# A nanobody against a Lactobacillaceae GNAT family N-acetyltransferase

The starting design is a 112-residue nanobody set against the strands and neighbouring loops of a GNAT family N-acetyltransferase from Lactobacillaceae. Each structure and effect described here is computed rather than measured, and rests on an assessment of the modelled interface.

Target sequence: MEIKSSNSLESSVYKDALALRKEVFIMEQGVSLELEVAGEKGPLYFTGYLDELPVATARAFEEEPGVWHIQRVAVKKEHRGQGLASELLNGIEVSARDHKINTLTLGAQDQAQAFYKKLGYQVVGEGFMEAGIAHHRMDKSLLS

Starting nanobody: EVQLVESGGGLVQAGGSLRLSCVASGITRPRYIMAWYRQPPGNERDWVATIIGRNTYYADSVKGRFTVSRDNAKNTLYLQMNSLEPEDTATYYCWDDGNRIWGQGTLVTVSS

Folding the sequences together gives this model.
């Protein structure tokens, strides 16, 4: 999978990322369109491609010095179960190290914790609700 | 539940200043991305400014006139609006990205 990134809302990377998020979060999961598209400027967007087809996406922002927060991880339904989410997250980790980031963090759906644990993330803090789904924060240190 | 309440709107003369506040209650986790949007009468909601961690971003139409900031101890997001023009007339909304919620809005009317 080829992984491309951009912080420009005019880029094909962003436009492809938005289209994937609409497909996964709005059409499949019922998140409202207004809520999904709000707050788009600022983050670095990542889109993964198979033969120029966008199949996976996420975004990252620096929540504190040295800490990237990853959001909106989505994989196209027909391409799930092929390790694409793991490959995308590994690509984001490479980019984070290039940006001198020491920690990756995310809000994981509780049902997805085993997946992130295999990638070296650990649960931190108390649970919370986001868009009606139970989550926990999970962190991965890049210093070791 | 997390709720956002905007305040500080009102009637102001062109060239004047206002400071909007957005107070968050029911906090379940730190809020990292917050934004201001505005909806002019009869128009769509437009992005105004975003604060992400320590970084701020502005729409071209408000750069140099508006400043977004926050006070984490008070759970409050601010928008300082200077050199207001009639085109700034709108209902201003606070947005919290983590909880994907809007406030109810505060009306700003700028008269010439």
């Amino acid at each position: 999978m080829e992984i491309k990134s951009s912080n420009s809302l005019e880029s094909s990377v962003y436009k492809d990322a938005l289209a994937l998020r609409k497909e996964v979060f709005i059409m499949e999961q019922g998140v409202s369109l207004e809520l999904e598209v709000a707050g788009e400027k600022g983050p670095l967007y990542f889109t993964g491609y198979l033969d120029e087809l966008p199949v996976a996406t996420a975004r990252a922002f620096e929540e504190e010095p040295g800490v990237w927060h990853i959001q909106r991880v989505a994989v196209k339904k027909e391409h799930r179960g092929q390790g694409l989410a793991s490959e995308l997250l590994n690509g984001i980790e490479v980019s984070a190290r290039d940006h001198k980031i020491n920690t990756l963090t995310l809000g994981a759906q509780d049902q997805a914790q085993a997946f992130y644990k295999k990638l070296g993330y650990q649960v931190v803090g108390e649970g919370f609700m986001e868009a009606g789904i139970a989550h926990h924060r999970m962190d991965k240190s890049l210093l070791s | 539940e997390v709720q956002l309440v905007e305040s500080g709107g009102g009637l102001v003369q062109a060239g004047g200043s206002l400071r909007l506040s957005c107070v968050a209650s029911g906090i379940t986790r730190p809020r990292y991305i917050m934004a201001w949007y505005r909806q002019p009468p009869g128009n769509e909601r437009d992005w105004v400014a975003t604060i992400i961690g320590r970084n701020t971003y502005y729409a071209d139409s408000v750069k140099g006139r508006f400043t977004v900031s926050r006070d984490n101890a008070k759970n409050t997001l601010y928008l300082q609006m200077n050199s207001l023009e009639p085109e700034d007339t709108a209902t201003y909304y606070c947005w919290d990205d983590g909880n994907r919620i809007w406030g109810q809005g505060t009306l700003v009317t700028v008269s010439s």

Numbering runs sequentially along each chain, not by an antibody scheme, and mutations are always in the binder.

The binder's Y32, I33 and I52 gather around target F61, while its R29 reaches target F128 and E130. In CDR3, D97 forms salt bridges with target R59 and R72 and a hydrogen bond with target Q71. Framework residues Y37, R45, W47 and W102 line the target stretch from E34 to K41. This design is the first lead, and each round mutates the current lead.

## The three CDRs at the target's strands

Round 1. Predicted affinity following R29K/G53R turns out far lower. The model cannot place the variant reliably, so new contacts are unknown. Lysine keeps the charge that R29 offers target E130, whereas arginine adds considerable bulk where CDR2's G53 grazes target E62 and E63. Crowding there is a plausible cause.

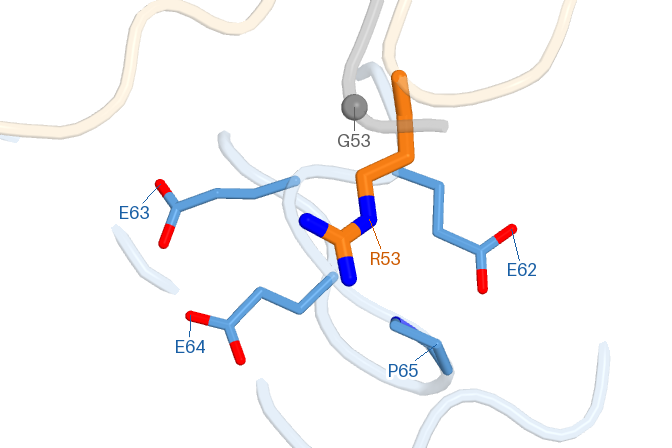
G53R beside target E62, E63, E64 and P65, with the old side chain gray, the new one orange and target residues blue. Each close-up shows one of several predicted models, with close polar atoms joined by dashes; the text goes by what most predictions agree on, which may be fewer bonds.

Round 2. The change is T28N/G98I, and the modelled hold on the target is much looser. No dependable pose emerges. Binder T28 has no stable contact to lose, and G98 only brushes target E130. A branched side chain may restrict a CDR3 conformation that glycine allows.

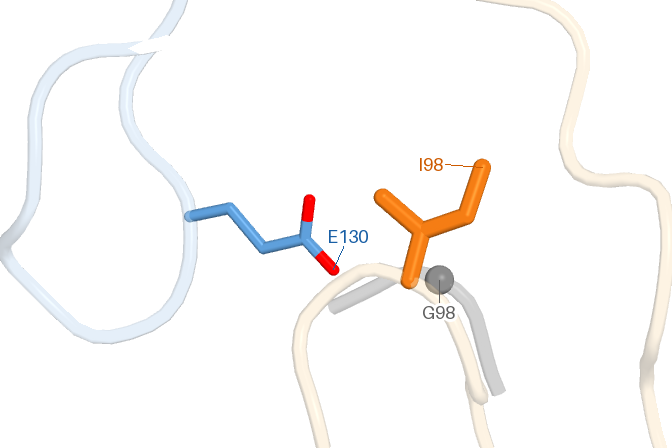
G98I near target E130.

Round 3. What I52M/N99Q does to predicted binding is improve it. In CDR2, methionine covers the same target G42, P43 and F61 as isoleucine. In CDR3, N99 only skims target M129 and E130, while the longer glutamine hydrogen-bonds to the M129 backbone. That extra reach may explain the gain, though a better methionine fit could contribute. Both mutations enter the lead.

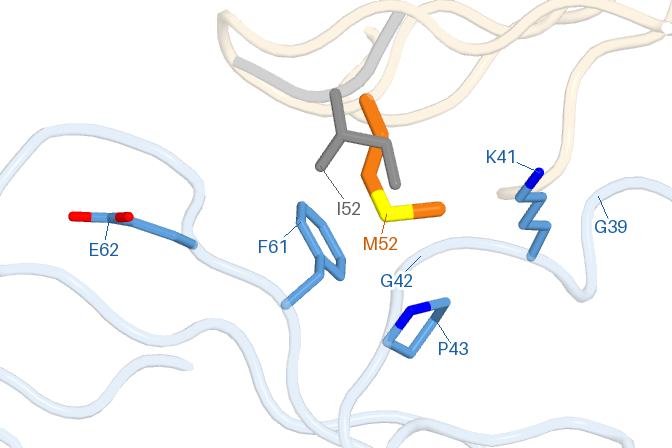
I52M among target G39, K41, G42, P43, F61 and E62.

Round 4. With I33H/W95M, computed affinity is roughly maintained. Histidine trades packing on target F61 for hydrogen bonds to target Q71 and the G39 backbone. The smaller methionine keeps target A38 but gives up L35, and binder Y32 loses target H69 and R137. Polar gains seem to offset the losses, and the lead stays as it is.

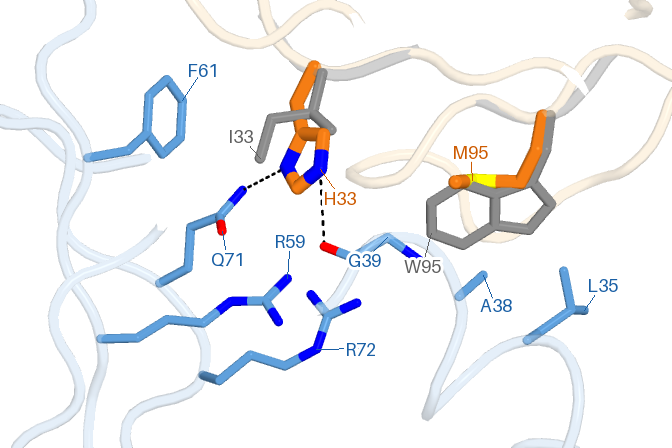
I33H and W95M with target L35, A38, G39, R59, F61, Q71 and R72.

Round 5. Affinity following I33T/D97W is predicted to be far lower. The variant finds no convincing pose. Threonine offers target F61 less hydrophobic surface, and tryptophan puts a large neutral ring where a carboxylate pairs with target R59 and R72. Losing those salt bridges is the likelier cause.

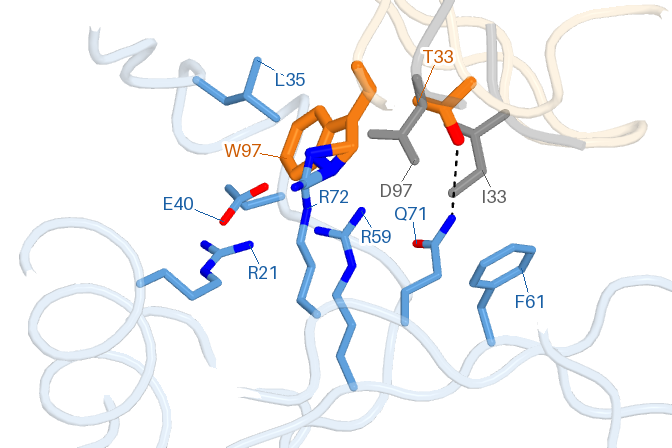
D97W and I33T with target R21, L35, R59, F61, Q71 and R72.

## The rim of the interface

Round 6. The change is R29S/R100N, and the predicted hold is tighter. Serine still rests on target F128, the only contact R29 has in the current lead. R100 forms a salt bridge with target E36 but sits near the positive target R72, whereas asparagine hydrogen-bonds to the target S32 backbone. Relief of that repulsion may outweigh the lost bridge. Binder Y37 gains packing on target E36, and binder W95 and W102 leave target L35. Both mutations are carried forward.

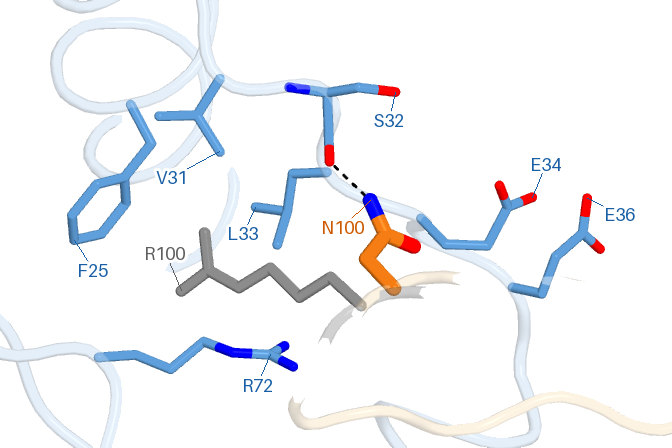
R100N with target V31, S32, L33, E34, E36 and R72.

Round 7. R54T/G98D sharply reduces modelled binding relative to the current lead. Binder R54 packs against target E64 and P65 and pairs with the E64 charge, while threonine leaves only a backbone hydrogen bond to target E63. The new aspartate sits near the like-charged target E130, and binder D97 and N100 lose their hydrogen bonds. Both mutations appear to work against an acidic surface.

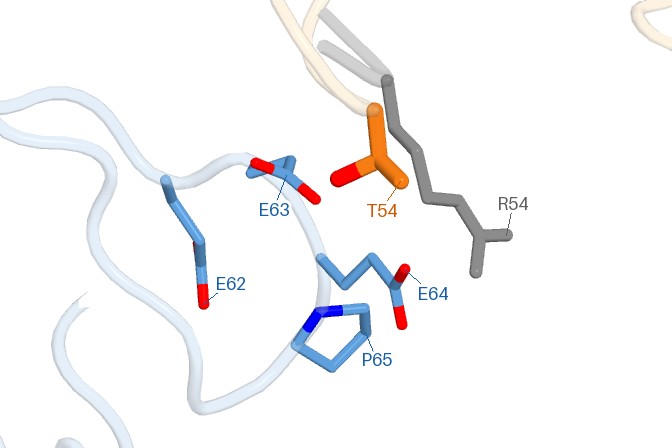
R54T beside target E62, E63, E64 and P65.

Round 8. With S29Y/N55S, predicted affinity worsens. Tyrosine keeps target F128 and adds a hydrogen bond to the target M129 backbone, while serine gives up a faint touch on target E62. Binder Y37 and W102 gain contacts with target E36, but binder D97 loses its bond to target Q71. The larger ring may shift the binder at a cost to this central contact.

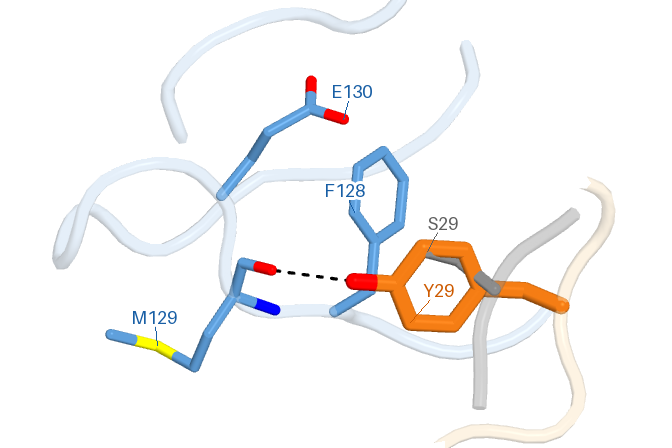
S29Y with target F128, M129 and E130.

Round 9. Computed affinity following G53F/N100R turns out far lower. Phenylalanine presses on target E63 where glycine hardly makes contact, and binder R54 loses target P65. Arginine gives up the bond to the target S32 backbone and returns positive charge near target R72, without its earlier salt bridge. Crowding and repulsion may both contribute.

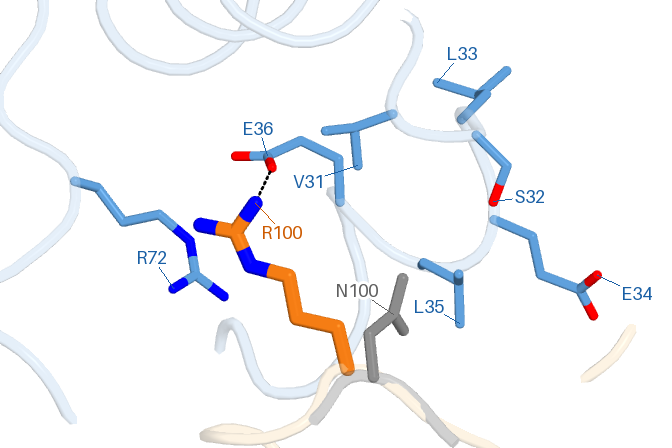
N100R with target V31, S32, L33, E34, L35, E36 and R72.

Round 10. The change is G98Y/N100Q, and the expected hold is looser. Tyrosine adds packing on target F128 and E130, but glutamine misses the target S32 backbone and only grazes E34. Binder D97 again loses target Q71. Added surface contact apparently fails to replace these two hydrogen bonds.

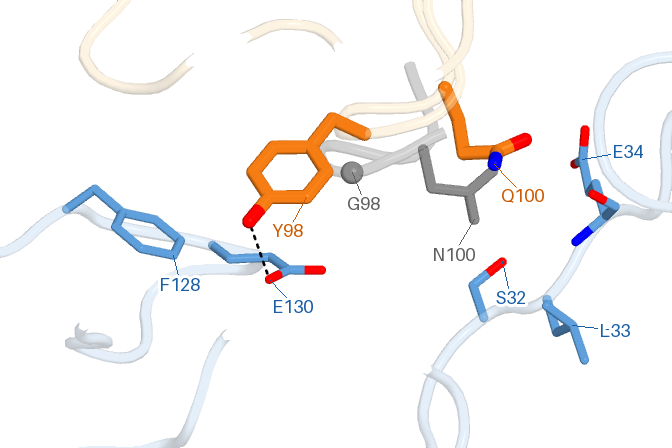
G98Y and N100Q with target S32, L33, E34, F128 and E130.

## CDR1, CDR2 and the surface around target G39 and F61

Round 11. A35I/N55S improves predicted binding. Binder A35 has no consistent contact, and isoleucine just reaches target G39. Serine again drops the faint touch on target E62. Binder W47 gains packing on target K41, and binder P30 on target F128. The direct contacts explain little, but isoleucine may fill space that helps seat its neighbours. Both mutations join the lead.

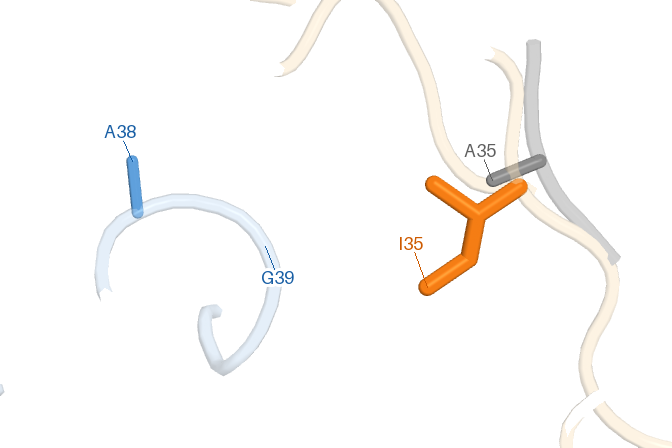
A35I near target A38 and G39.

Round 12. With Y32H/S55N, modelled affinity is about the same. Histidine preserves packing on target F61, E63 and H69 but lacks tyrosine's hydrogen bond to target R137. Asparagine brushes target E62 again, and binder T28 and S29 pick up contacts along target F128 to E130. The R137 bond seems dispensable in this setting. The lead is unchanged.

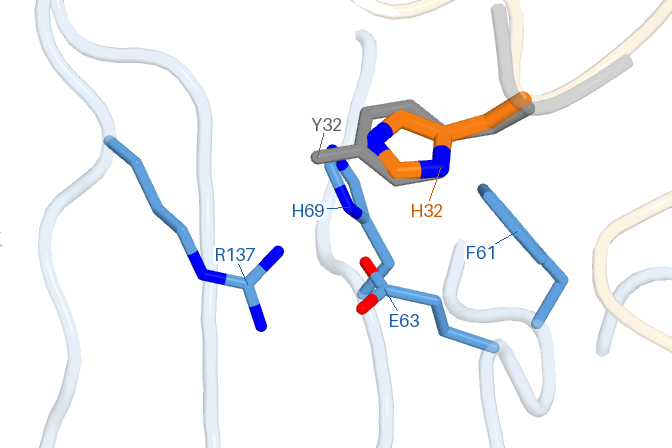
Y32H with target F61, E63, H69 and R137.

Round 13. Predicted affinity following M52R/G53R turns out far lower. No reliable pose is found. One arginine puts charge where methionine covers target G42, P43 and F61, and the other replaces the closely approaching glycine. Nearby target glutamates apparently cannot compensate, perhaps for lack of room.

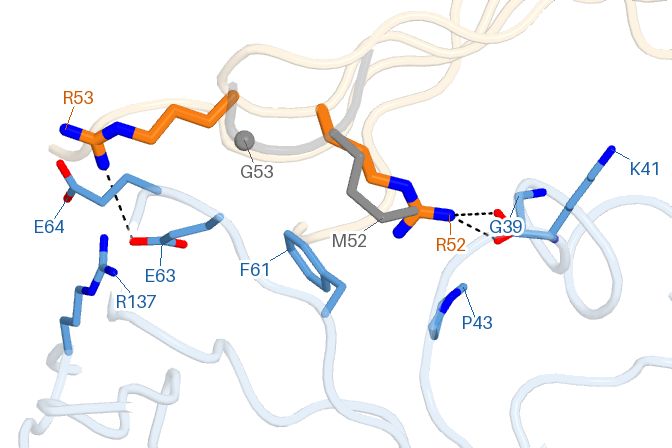
M52R and G53R with target K41, P43, F61, E63, E64 and R137.

Round 14. The change is Y32H/I35A, and the computed hold is much looser. Histidine makes the same contacts as in round 12, while alanine grazes target A38 instead of G39. Binder W47 loses target G39, and binder Q99 loses its bond to the target A131 backbone. Since Y32H is tolerated alongside I35 in round 12, the comparison points to isoleucine as an important support, at least with histidine present.

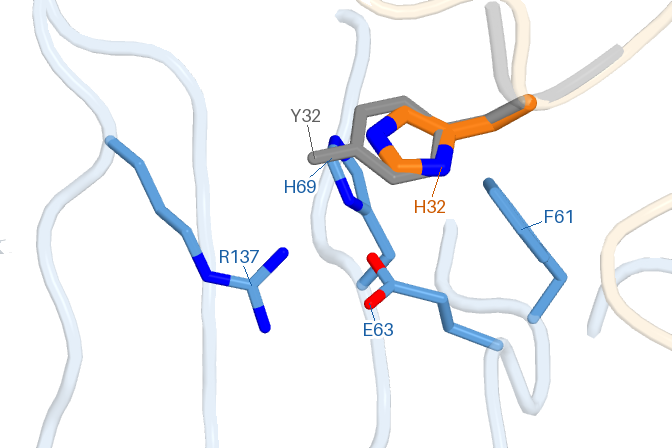
Y32H against target F61, E63, H69 and R137.

Round 15. What P30R/Y32N does to predicted binding is reduce it. Arginine loses proline's contact with target F128 and finds no lasting replacement. Asparagine hydrogen-bonds to target E130, abandoning target F61, E63, H69 and R137. Binder R31 moves in on target E63 and H69, but binder W47, R54 and D97 each lose a contact. This rearrangement seems a poor substitute for the two rings.

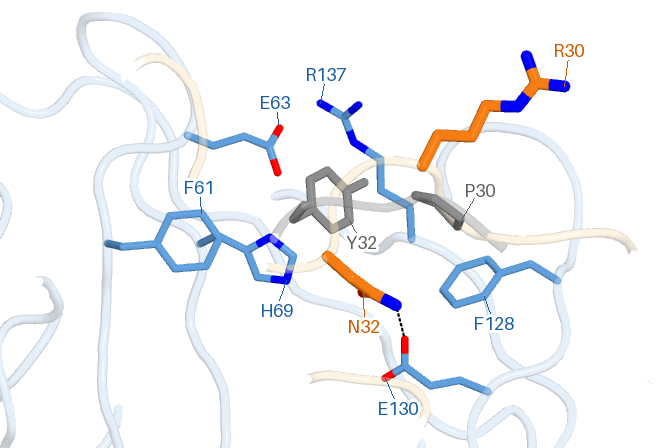
Y32N and P30R with target F61, E63, H69, F128, E130 and R137.

## CDR3 and CDR1 around the central pocket

Round 16. With P30I/D97H, predicted affinity worsens greatly. The model settles on no trustworthy pose. Isoleucine removes proline's backbone constraint beside target F128, and histidine cannot supply a negative charge to target R59 and R72. As in round 5, the missing carboxylate is the main suspect.

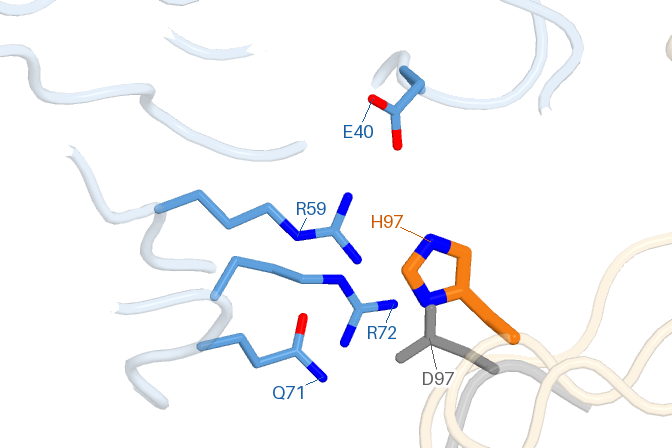
D97H laid onto the earlier design's pose, with target E40, R59, Q71 and R72.

Round 17. Modelled affinity following G98S/N100V turns out lower. Serine, like glycine, only skims target E130. Valine packs on target L33 but has no polar group to keep asparagine's bond to the target S32 backbone. That loss, or reduced freedom at binder position 98, could explain the decline.

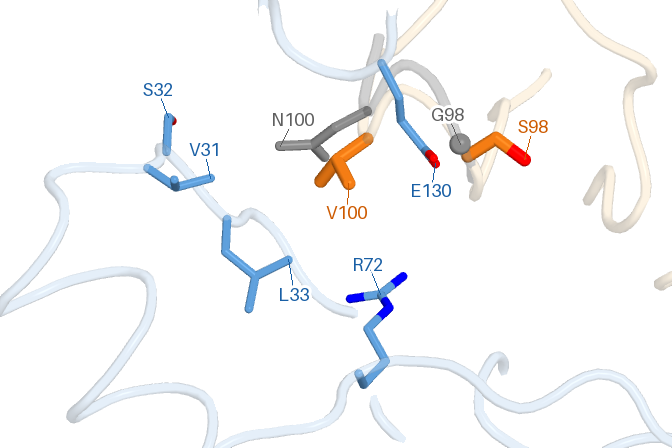
N100V and G98S with target V31, S32, L33, R72 and E130.

Round 18. The change is Y32G/I33Y, and the predicted hold is much looser. The variant cannot be placed with confidence. Glycine removes the ring lying across target F61, E63 and H69, while tyrosine enlarges a neighbour that already meets F61. A gap beside an overfilled site is a reasonable reading.

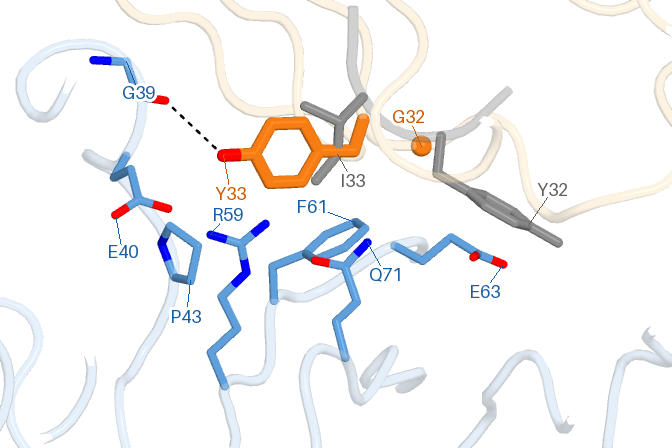
I33Y and Y32G with target G39, E40, P43, R59, F61, E63 and Q71.

## The overall best design

The round 11 lead is the best overall, carrying R29S/A35I/I52M/N55S/N99Q/R100N. Its predicted binding is far better than that of the start, and its interface is modelled with confidence.

Final nanobody: EVQLVESGGGLVQAGGSLRLSCVASGITSPRYIMIWYRQPPGNERDWVATIMGRSTYYADSVKGRFTVSRDNAKNTLYLQMNSLEPEDTATYYCWDDGQNIWGQGTLVTVSS

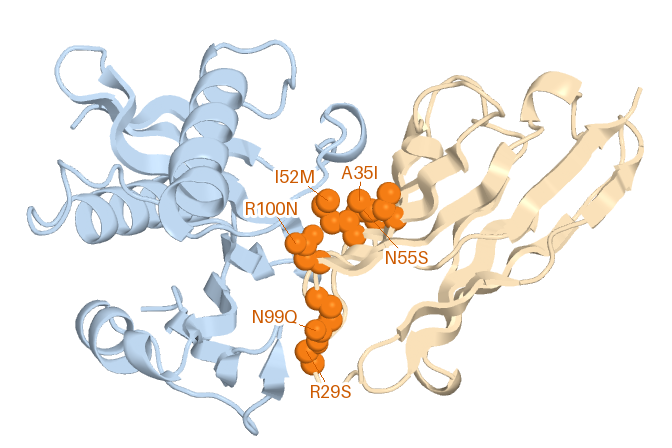
The whole final complex, with the target pale blue, the binder pale orange and side chains that differ from the start as orange spheres.

## What this target wants from a binder

The predictions favor a carboxylate at binder position 97, facing target R59 and R72 and hydrogen-bonded to Q71. Around target F61 they favor a ring at binder 32, tyrosine or histidine, with isoleucine at 33 and methionine at 52. Histidine at 33 is tolerated alongside W95M. Isoleucine at 35 appears to support the packing of binder W47 on target A38, G39 and K41.

At the rim, the favored binder side chains are serine and proline at 29 and 30 against target F128, and arginine at 54 for target E64. Neutral amides of the appropriate length suit the exposed target backbone, with binder Q99 reaching M129 and A131 and binder N100 reaching S32.

The predictions argue against replacing binder G53 or G98, and against putting positive charge near target R72 or negative charge near target E130. They also disfavor added rim contacts that cost binder D97 its bond to target Q71. All mutations come in pairs, so each preference for a single position remains an inference.